# Mutating a minibinder against thioredoxin

The target was bacterial thioredoxin: MADSENLLTVTDGNFNEEVEQSGDLTMIDFWAAWCGPCRIIAPVVEQLADEYSGKGLRVGKLDVDQNPSTAARYGVRSIPTVLFFKDGEVVDRLVGAMPKPYFDQKIEALLGD

The starting binder, of 68 residues, was: RREAEREAERFIRRHRDFFRRNRDIARRLRRLVRRLDSPLDVLAAFMFIEQNLHDPDRIREFLEVMLR

Predicted starting complex, target first:
């Protein structure tokens, strides 16, 4: 469950409405509770949600244990995996834990074009 | 910053065989940790490298992006 008001909780039930039908750049963190590396980037994901609020980026998290259909549909086979969506399509995929500046660079590139 | 550098040396020693074979990666990791502001970012960099020891070229690409 997301702790920030800028961080969406996405599920198999709402993924189409919140992500696939959105025209906004949308970053989704695919995670699970016992994943150590997922816990390392969780605060980074929350920071990004807050920092880019109102700047054209929507940020959400999806628990792959509770929502296996969406994880399977997008080929998420390892976690953490972060997918970027634009106009209902995956436009970038980041696999593994990464430092915040790496996310910043990807977001700025995707927002700038 | 000084703590991040000590952590980097511990990390390099923990994976000594890898870094002996990939001294360019060790050099770049030392540079990177001096530029990172957050302990979480330093930890994330170590985890990325540790998860990719089998693919040094992926680590080189990562470091290239980070040191750009």
């Amino acid at each position: 469950m997301a702790d920030s008001e800028n961080l969406l909780t996405v599920t198999d039930g709402n993924f189409n409405e919140e992500v696939e039908q959105s025209g906004d750049l949308t970053m989704i963190d695919f995670w699970a509770a016992w994943c150590g590396p997922c816990r390392i980037i969780a605060p980074v994901v929350e920071q990004l949600a807050d920092e880019y609020s109102g700047k054209g980026l929507r940020v959400g998290k999806l628990d792959v244990d509770q929502n296996p259909s969406t994880a399977a549909r997008y080929g998420v086979r390892s976690i953490p995996t972060v997918l970027f969506f634009k106009d209902g399509e995956v436009v970038d995929r980041l696999v593994g834990a990464m430092p915040k500046p790496y996310f910043d660079q990807k977001i700025e590139a995707l927002l700038g074009d | 910053r000084r703590e991040a550098e000590r952590e980097a040396e511990r990390f390099i020693r923990r994976h000594r065989d890898f870094f002996r074979r990939n001294r360019d990666i060790a050099r770049r990791l030392r540079r990177l940790v001096r530029r990172l502001d957050s302990p979480l970012d330093v930890l994330a960099a170590f985890m990325f490298i540790e998860q990719n020891l089998h693919d040094p070229d992926r680590i080189r690409e990562f470091l290239e992006v980070m040191l750009r």

All structures and binding outcomes described here came from computational prediction, and none was measured.

## Helix 4 at the target's Met98 and Pro99

The first candidate, Asp41 to Glu in the binder's helix 4, was predicted to impair binding. Asp41 had rested against target Pro99 and hydrogen-bonded to the backbone of Lys100. With glutamate, the binder could not be placed reliably. The charge was unchanged, so the extra methylene may have carried the carboxylate past its backbone partner.

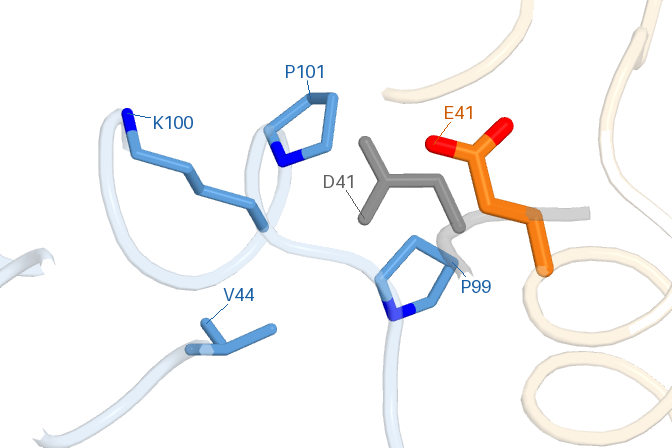
Binder Asp41 to Glu is shown with the old side chain gray, the new one orange, and target residues, including Pro99 and Lys100, blue. Dashes in these pictures mark polar contacts in a single prediction; the text goes by what most predictions agree on, which may be fewer bonds.

Combining Asp41 to Asn with Ala45 to Leu also impaired predicted binding, leaving no dependable complex. Asparagine kept the length of aspartate but lacked its charge, while leucine added bulk where binder Ala45 had only grazed target Pro99. Either could have been responsible.

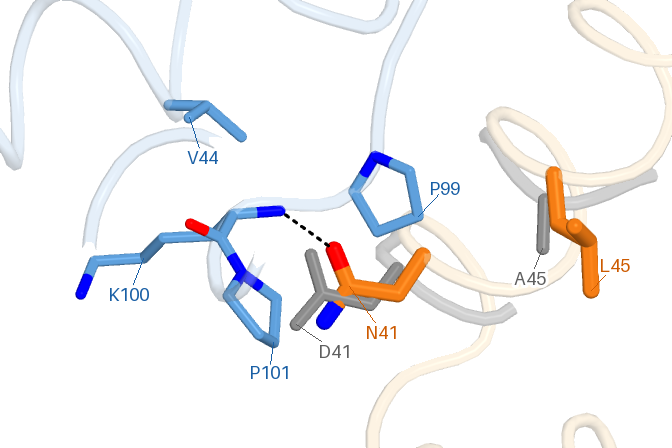
Binder Asp41 to Asn and Ala45 to Leu appear beside target Pro99, Lys100 and Pro101.

Ala44 to Phe was predicted to impair binding severely. The binder's alanine had sat against target Met98 and Pro99, and no convincing arrangement emerged with phenylalanine. A rigid ring was probably more than this space could take.

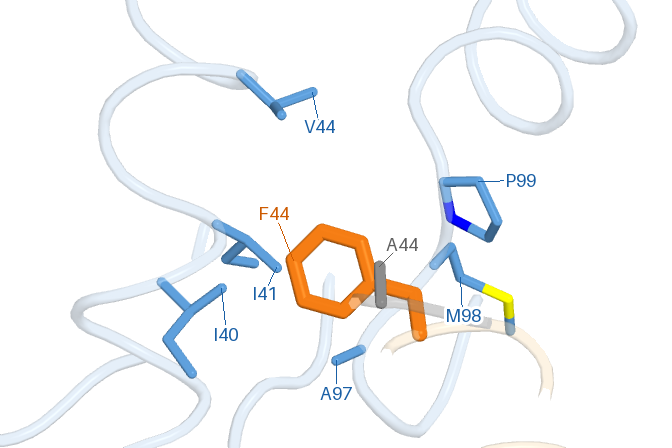
Binder Ala44 to Phe is drawn among target Ile40, Ile41, Met98 and Pro99.

Ala44 to Met together with Phe48 to Val improved predicted binding, and this candidate became the baseline. Binder Met44 kept target Met98 and Pro99 and also reached Ile40 and Ala97. Binder Phe48 had leaned on target Met98, whereas Val48 only brushed Ala97 through Pro99. Elsewhere, binder Asp41 gained target Pro101 and Phe62 gained target Met98, while binder Leu43 lost target Ile40 and Met47 lost target Pro37. Flexible methionine plausibly filled space that alanine left empty, though the two mutations were not tested separately.

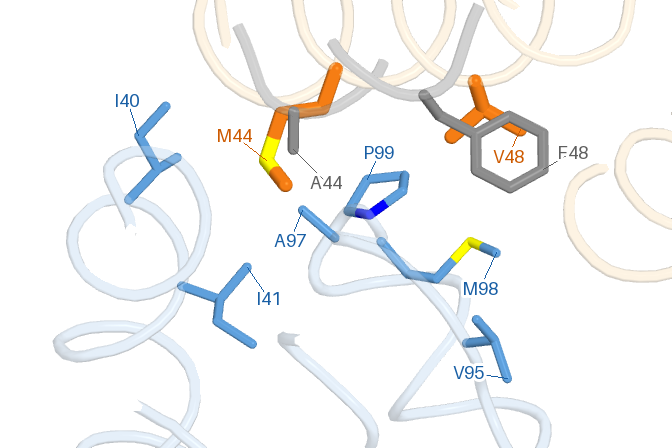
Binder Ala44 to Met and Phe48 to Val are shown with target Ile40, Ala97, Met98 and Pro99.

## Helix 5 and the C terminus

The next candidate carried Phe62 to Leu and Arg68 to Tyr, and modelled binding was greatly impaired. In the binder's helix 5, Phe62 had covered target Met98, Pro99 and Tyr102, while the terminal Arg68 scarcely met target Gln105. The candidate had no trustworthy placement. Losing a ring suited to proline and tyrosine surfaces seemed the likelier cause, but remained unproven.

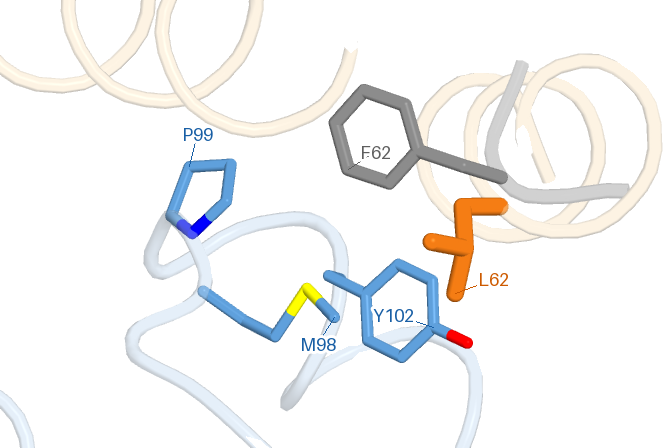
Binder Phe62 to Leu, overlaid on the baseline's pose, is shown with target Met98, Pro99 and Tyr102.

## Helix 4 against the target's Ile40 to Val44

Met44 to Leu was predicted to improve binding and was carried forward. Leucine retained target Ile40, Met98 and Pro99 and exchanged Ala97 for Ile41, while binder Met47 picked up contact with target Ile40. The branched, less flexible side chain probably fitted more snugly between the target's helix and loop.

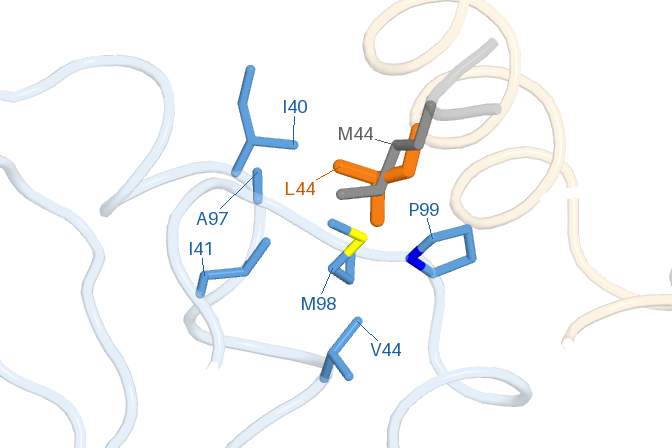
Binder Met44 to Leu appears among target Ile40, Ile41, Ala97, Met98 and Pro99.

With Glu7 to Lys and Leu44 to Ala, predicted binding was badly impaired. Binder position 7, in helix 1, had no lasting target contact with either side chain. Binder Ala44 touched target Ala97, Met98 and Pro99 but fell short of Ile40 and Ile41, suggesting that the hydrophobic bridge to that helix mattered.

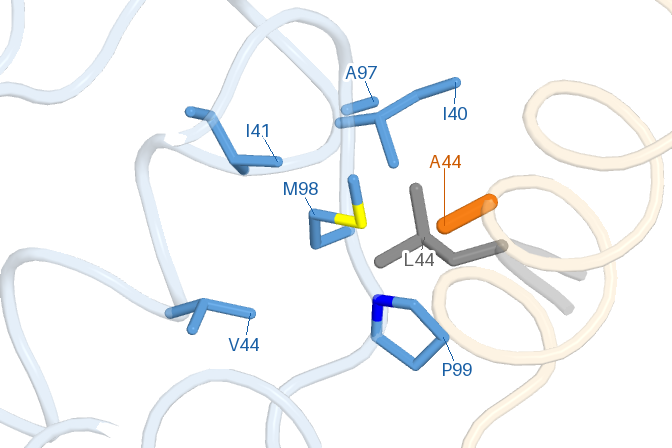
Binder Leu44 to Ala is drawn with target Ile40, Ile41, Ala97, Met98 and Pro99.

Leu40 to Trp, also in helix 4, strongly impaired computed binding. Binder Leu40 had lain against target Pro43 and Val44, and with tryptophan the binder's position became uncertain. The indole was presumably too bulky for that small nonpolar patch.

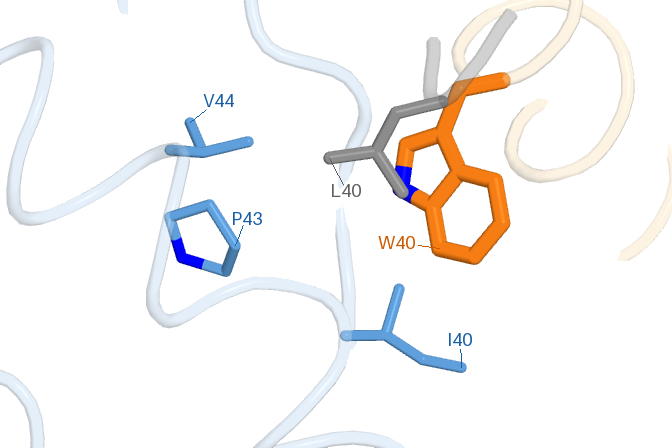
Binder Leu40 to Trp is shown beside target Ile40, Pro43 and Val44.

Pairing Leu40 to Tyr with Arg68 to Thr was predicted to impair binding heavily. Binder Tyr40 traded the packing against target Pro43 and Val44 for a hydrogen bond to the backbone of target Ile40, while Thr68, like the arginine, touched target Gln105. Binder Asp41 lost its bond to target Lys100, and Leu44 lost target Ile41 and Met98. The new hydrogen bond apparently could not repay those losses.

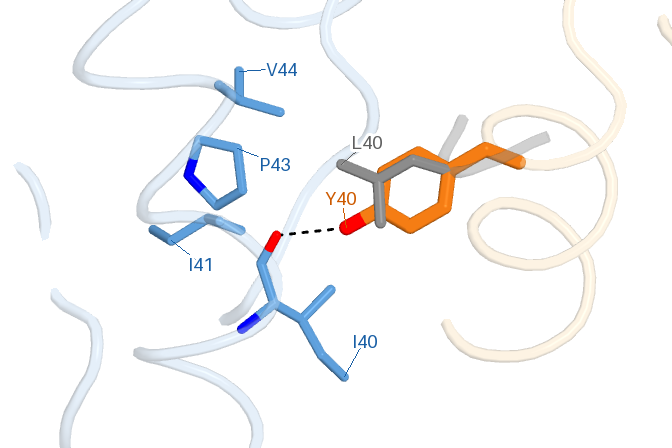
Binder Leu40 to Tyr appears with target Ile40, Ile41, Pro43 and Val44.

Leu36 to Val with Leu44 to Phe sharply impaired modelled binding and gave no credible complex. Leu36, in a binder loop, had only skimmed target Pro101, whereas Leu44 had spanned target Ile40, Ile41, Met98 and Pro99. The result echoed the earlier phenylalanine at binder position 44, again suggesting crowding.

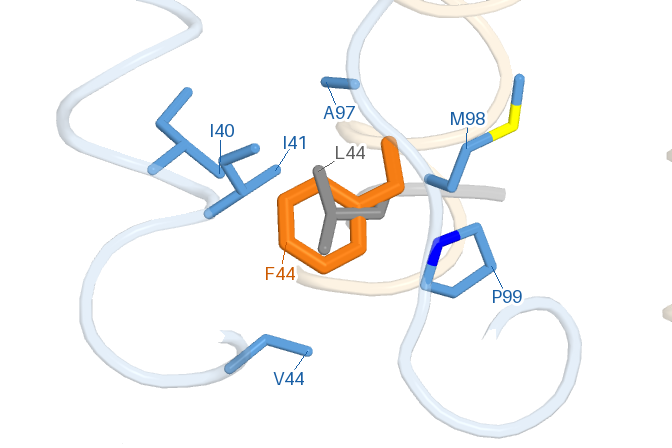
Binder Leu44 to Phe is drawn among target Ile40, Ile41, Met98 and Pro99.

When Leu36 to Val accompanied Leu40 to Tyr, the predicted impairment was again large. No reliable structure showed what became of the light touch on target Pro101 or the packing against Pro43 and Val44. Every aromatic candidate at binder position 40 had fared poorly, which pointed toward tyrosine without clearing valine.

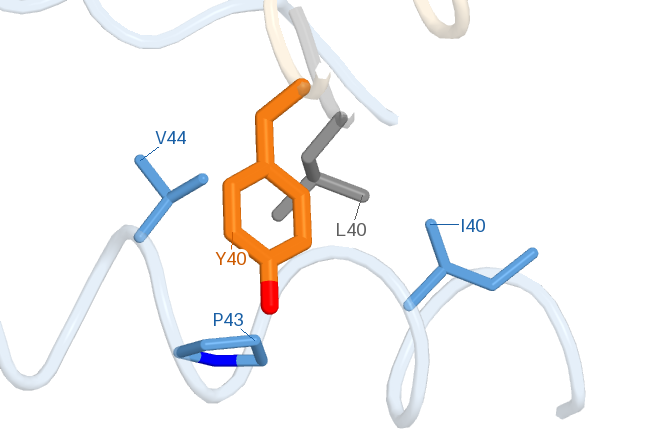
Binder Leu40 to Tyr, superimposed on the baseline's pose, is shown with target Ile40, Pro43 and Val44.

## The shared face of helices 4 and 5

Asp41 to Leu plus Phe62 to Leu was predicted to impair binding greatly. Binder Leu62 still met target Met98, Pro99 and Tyr102, but Leu41, whose side chain cannot hydrogen-bond, had no steady partner. The binder shifted: its Val48 settled on target Gly96 and Ala97, its Asn52 bonded to the backbone of target Val95, and its Leu44 left target Ile41, Met98 and Pro99. The aspartate may have been holding helix 4 in register.

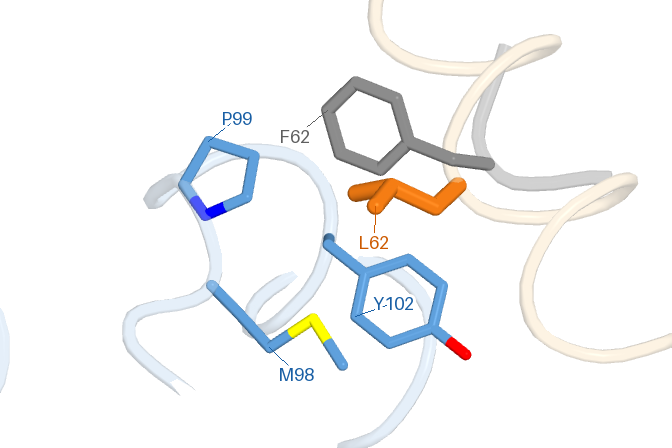
Binder Phe62 to Leu appears beside target Met98, Pro99 and Tyr102.

Leu40 to Met impaired predicted binding, though less than the aromatic candidates had. Methionine contacted target Ile40 in place of Pro43 and Val44, and binder Met47 lost its own hold on Ile40. Being hydrophobic seemed insufficient here without leucine's shape.

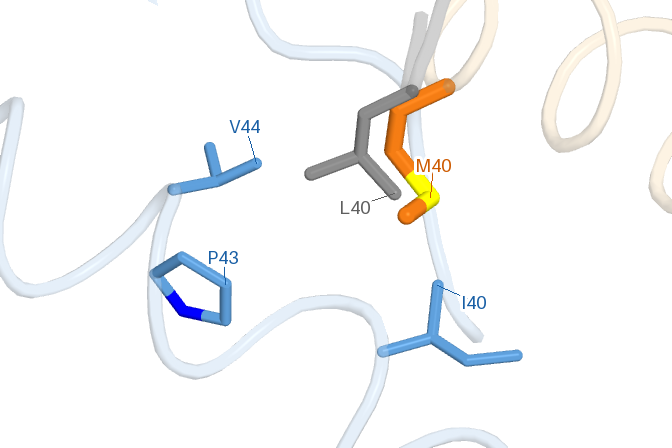
Binder Leu40 to Met is drawn with target Ile40, Pro43 and Val44.

Computed binding was also impaired by Met47 to Ala together with Val65 to Ile. In this baseline, binder Met47 lay against target Pro37 and Ile40, and alanine held neither. Binder Ile65 kept valine's partners, target Tyr102 and Gln105, so the lost methionine packing was the more obvious explanation.

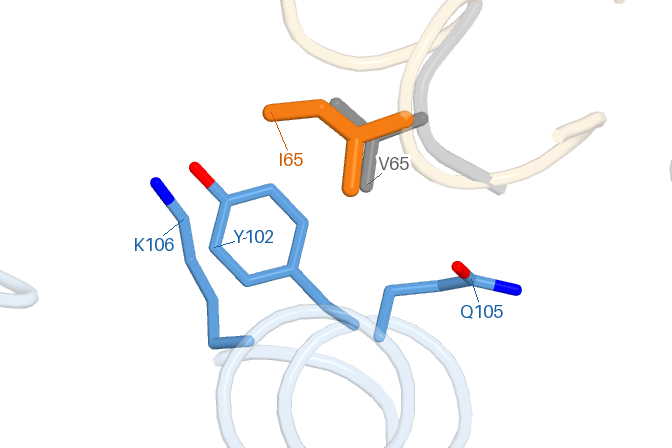
Binder Val65 to Ile is shown near target Tyr102, Gln105 and Lys106.

## Helix 4 and the binder's loops

Ser38 to Asp with Ala45 to Val was predicted to improve binding, and both mutations entered the baseline. Binder position 38, in the loop before helix 4, made no persistent target contact before or after, and Val45 grazed target Pro99 just as alanine had. The contacts did not explain the gain.

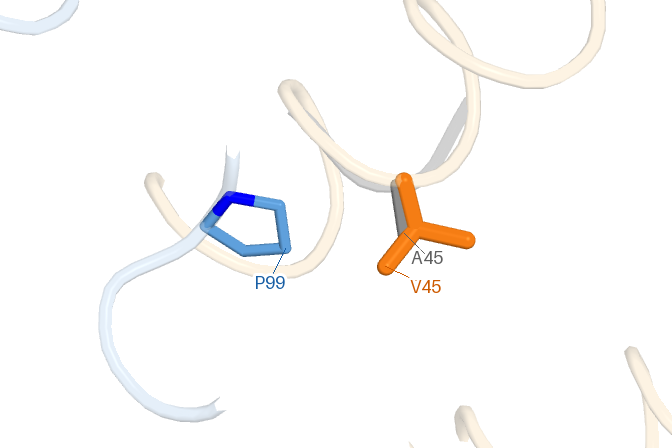
Binder Ala45 to Val appears beside target Pro99.

A candidate with Leu44 to Ala and Met47 to Ala showed severely impaired binding in the prediction and could not be positioned with confidence. Between them, the original side chains had covered target Pro37, Ile40, Ile41, Met98 and Pro99. Trimming both to methyl groups probably removed too much hydrophobic surface.

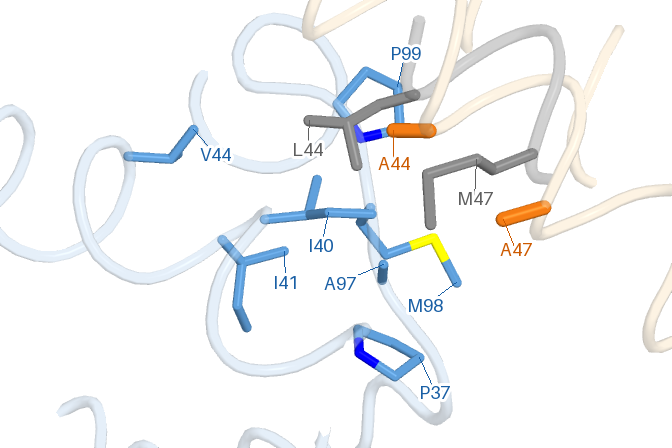
Binder Leu44 to Ala and Met47 to Ala are drawn with target Pro37, Ile40, Ile41, Met98 and Pro99.

Leu43 to Ala with Leu44 to Asp greatly impaired modelled binding, again without a dependable complex. Binder Leu43 had no stable target contact to lose. Aspartate, however, put a charge where leucine had met target Ile40, Ile41, Met98 and Pro99, and burying it there would likely be costly.

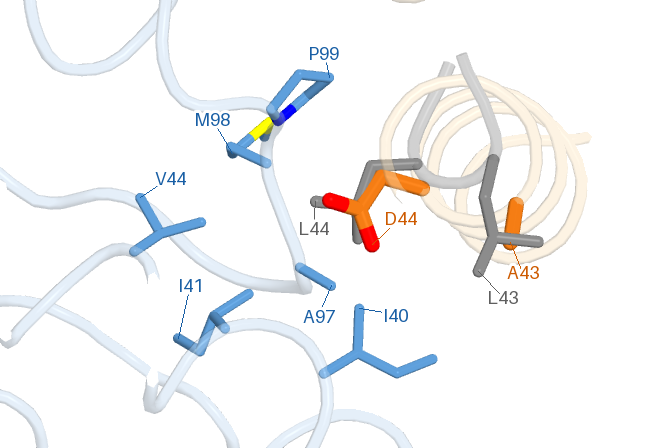
Binder Leu44 to Asp and Leu43 to Ala are shown with target Ile40, Ile41, Met98 and Pro99.

His15 to Asn with Leu44 to Ala was predicted to impair binding strongly, and the binder's placement was unresolved. His15, in a binder loop, had not engaged the target consistently. Alanine at binder position 44 was common to this and earlier setbacks, implicating the lost reach to target Ile40 and Ile41, although that mutation was never made alone.

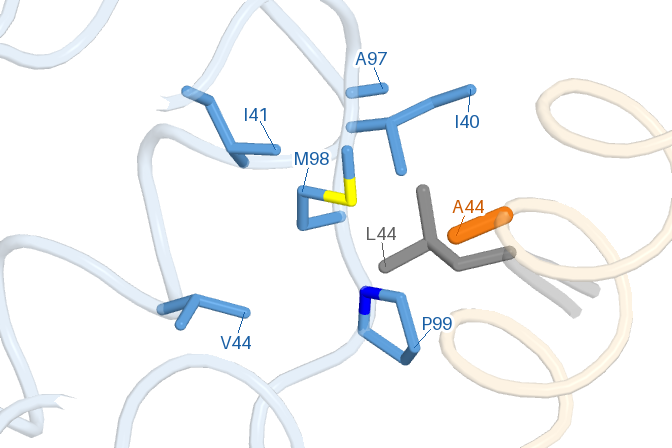
Binder Leu44 to Ala appears among target Ile40, Ile41, Met98 and Pro99.

## The whole interface

The best design carried Ser38 to Asp, Ala44 to Leu, Ala45 to Val and Phe48 to Val. It had a confidently modelled interface and was predicted to bind far better than the starting binder.

Its sequence was: RREAEREAERFIRRHRDFFRRNRDIARRLRRLVRRLDDPLDVLLVFMVIEQNLHDPDRIREFLEVMLR

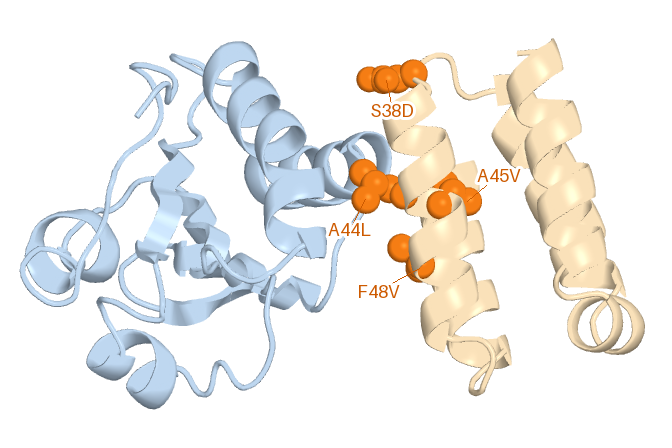
The final complex is shown with the target pale blue, the binder pale orange, and side chains that differ from the start as orange spheres.

The predictions favored a hydrophobic face around target Pro99, with a short polar anchor from binder Asp41 to the backbone of target Lys100. Leucine did best at binder position 44, bridging target Ile40 and Ile41 to Met98 and Pro99, and at binder position 40, where earlier baselines placed it against target Pro43 and Val44. Binder Met47 supplied a long nonpolar chain for target Pro37 and Ile40. From helix 5, binder Phe62, Val65 and Met66 together covered target Met98, Pro99, Pro101, Tyr102 and Gln105. Support for keeping Met47 and these helix 5 residues was less direct, since Met66 was never mutated and the others changed only in paired mutations.

The predictions disfavored candidates that replaced binder Asp41, put aromatic rings at binder positions 40 or 44, or made Leu44 small or charged. At the center of this interface, they preferred medium-sized aliphatic side chains that filled the space while leaving the backbone hydrogen bond intact.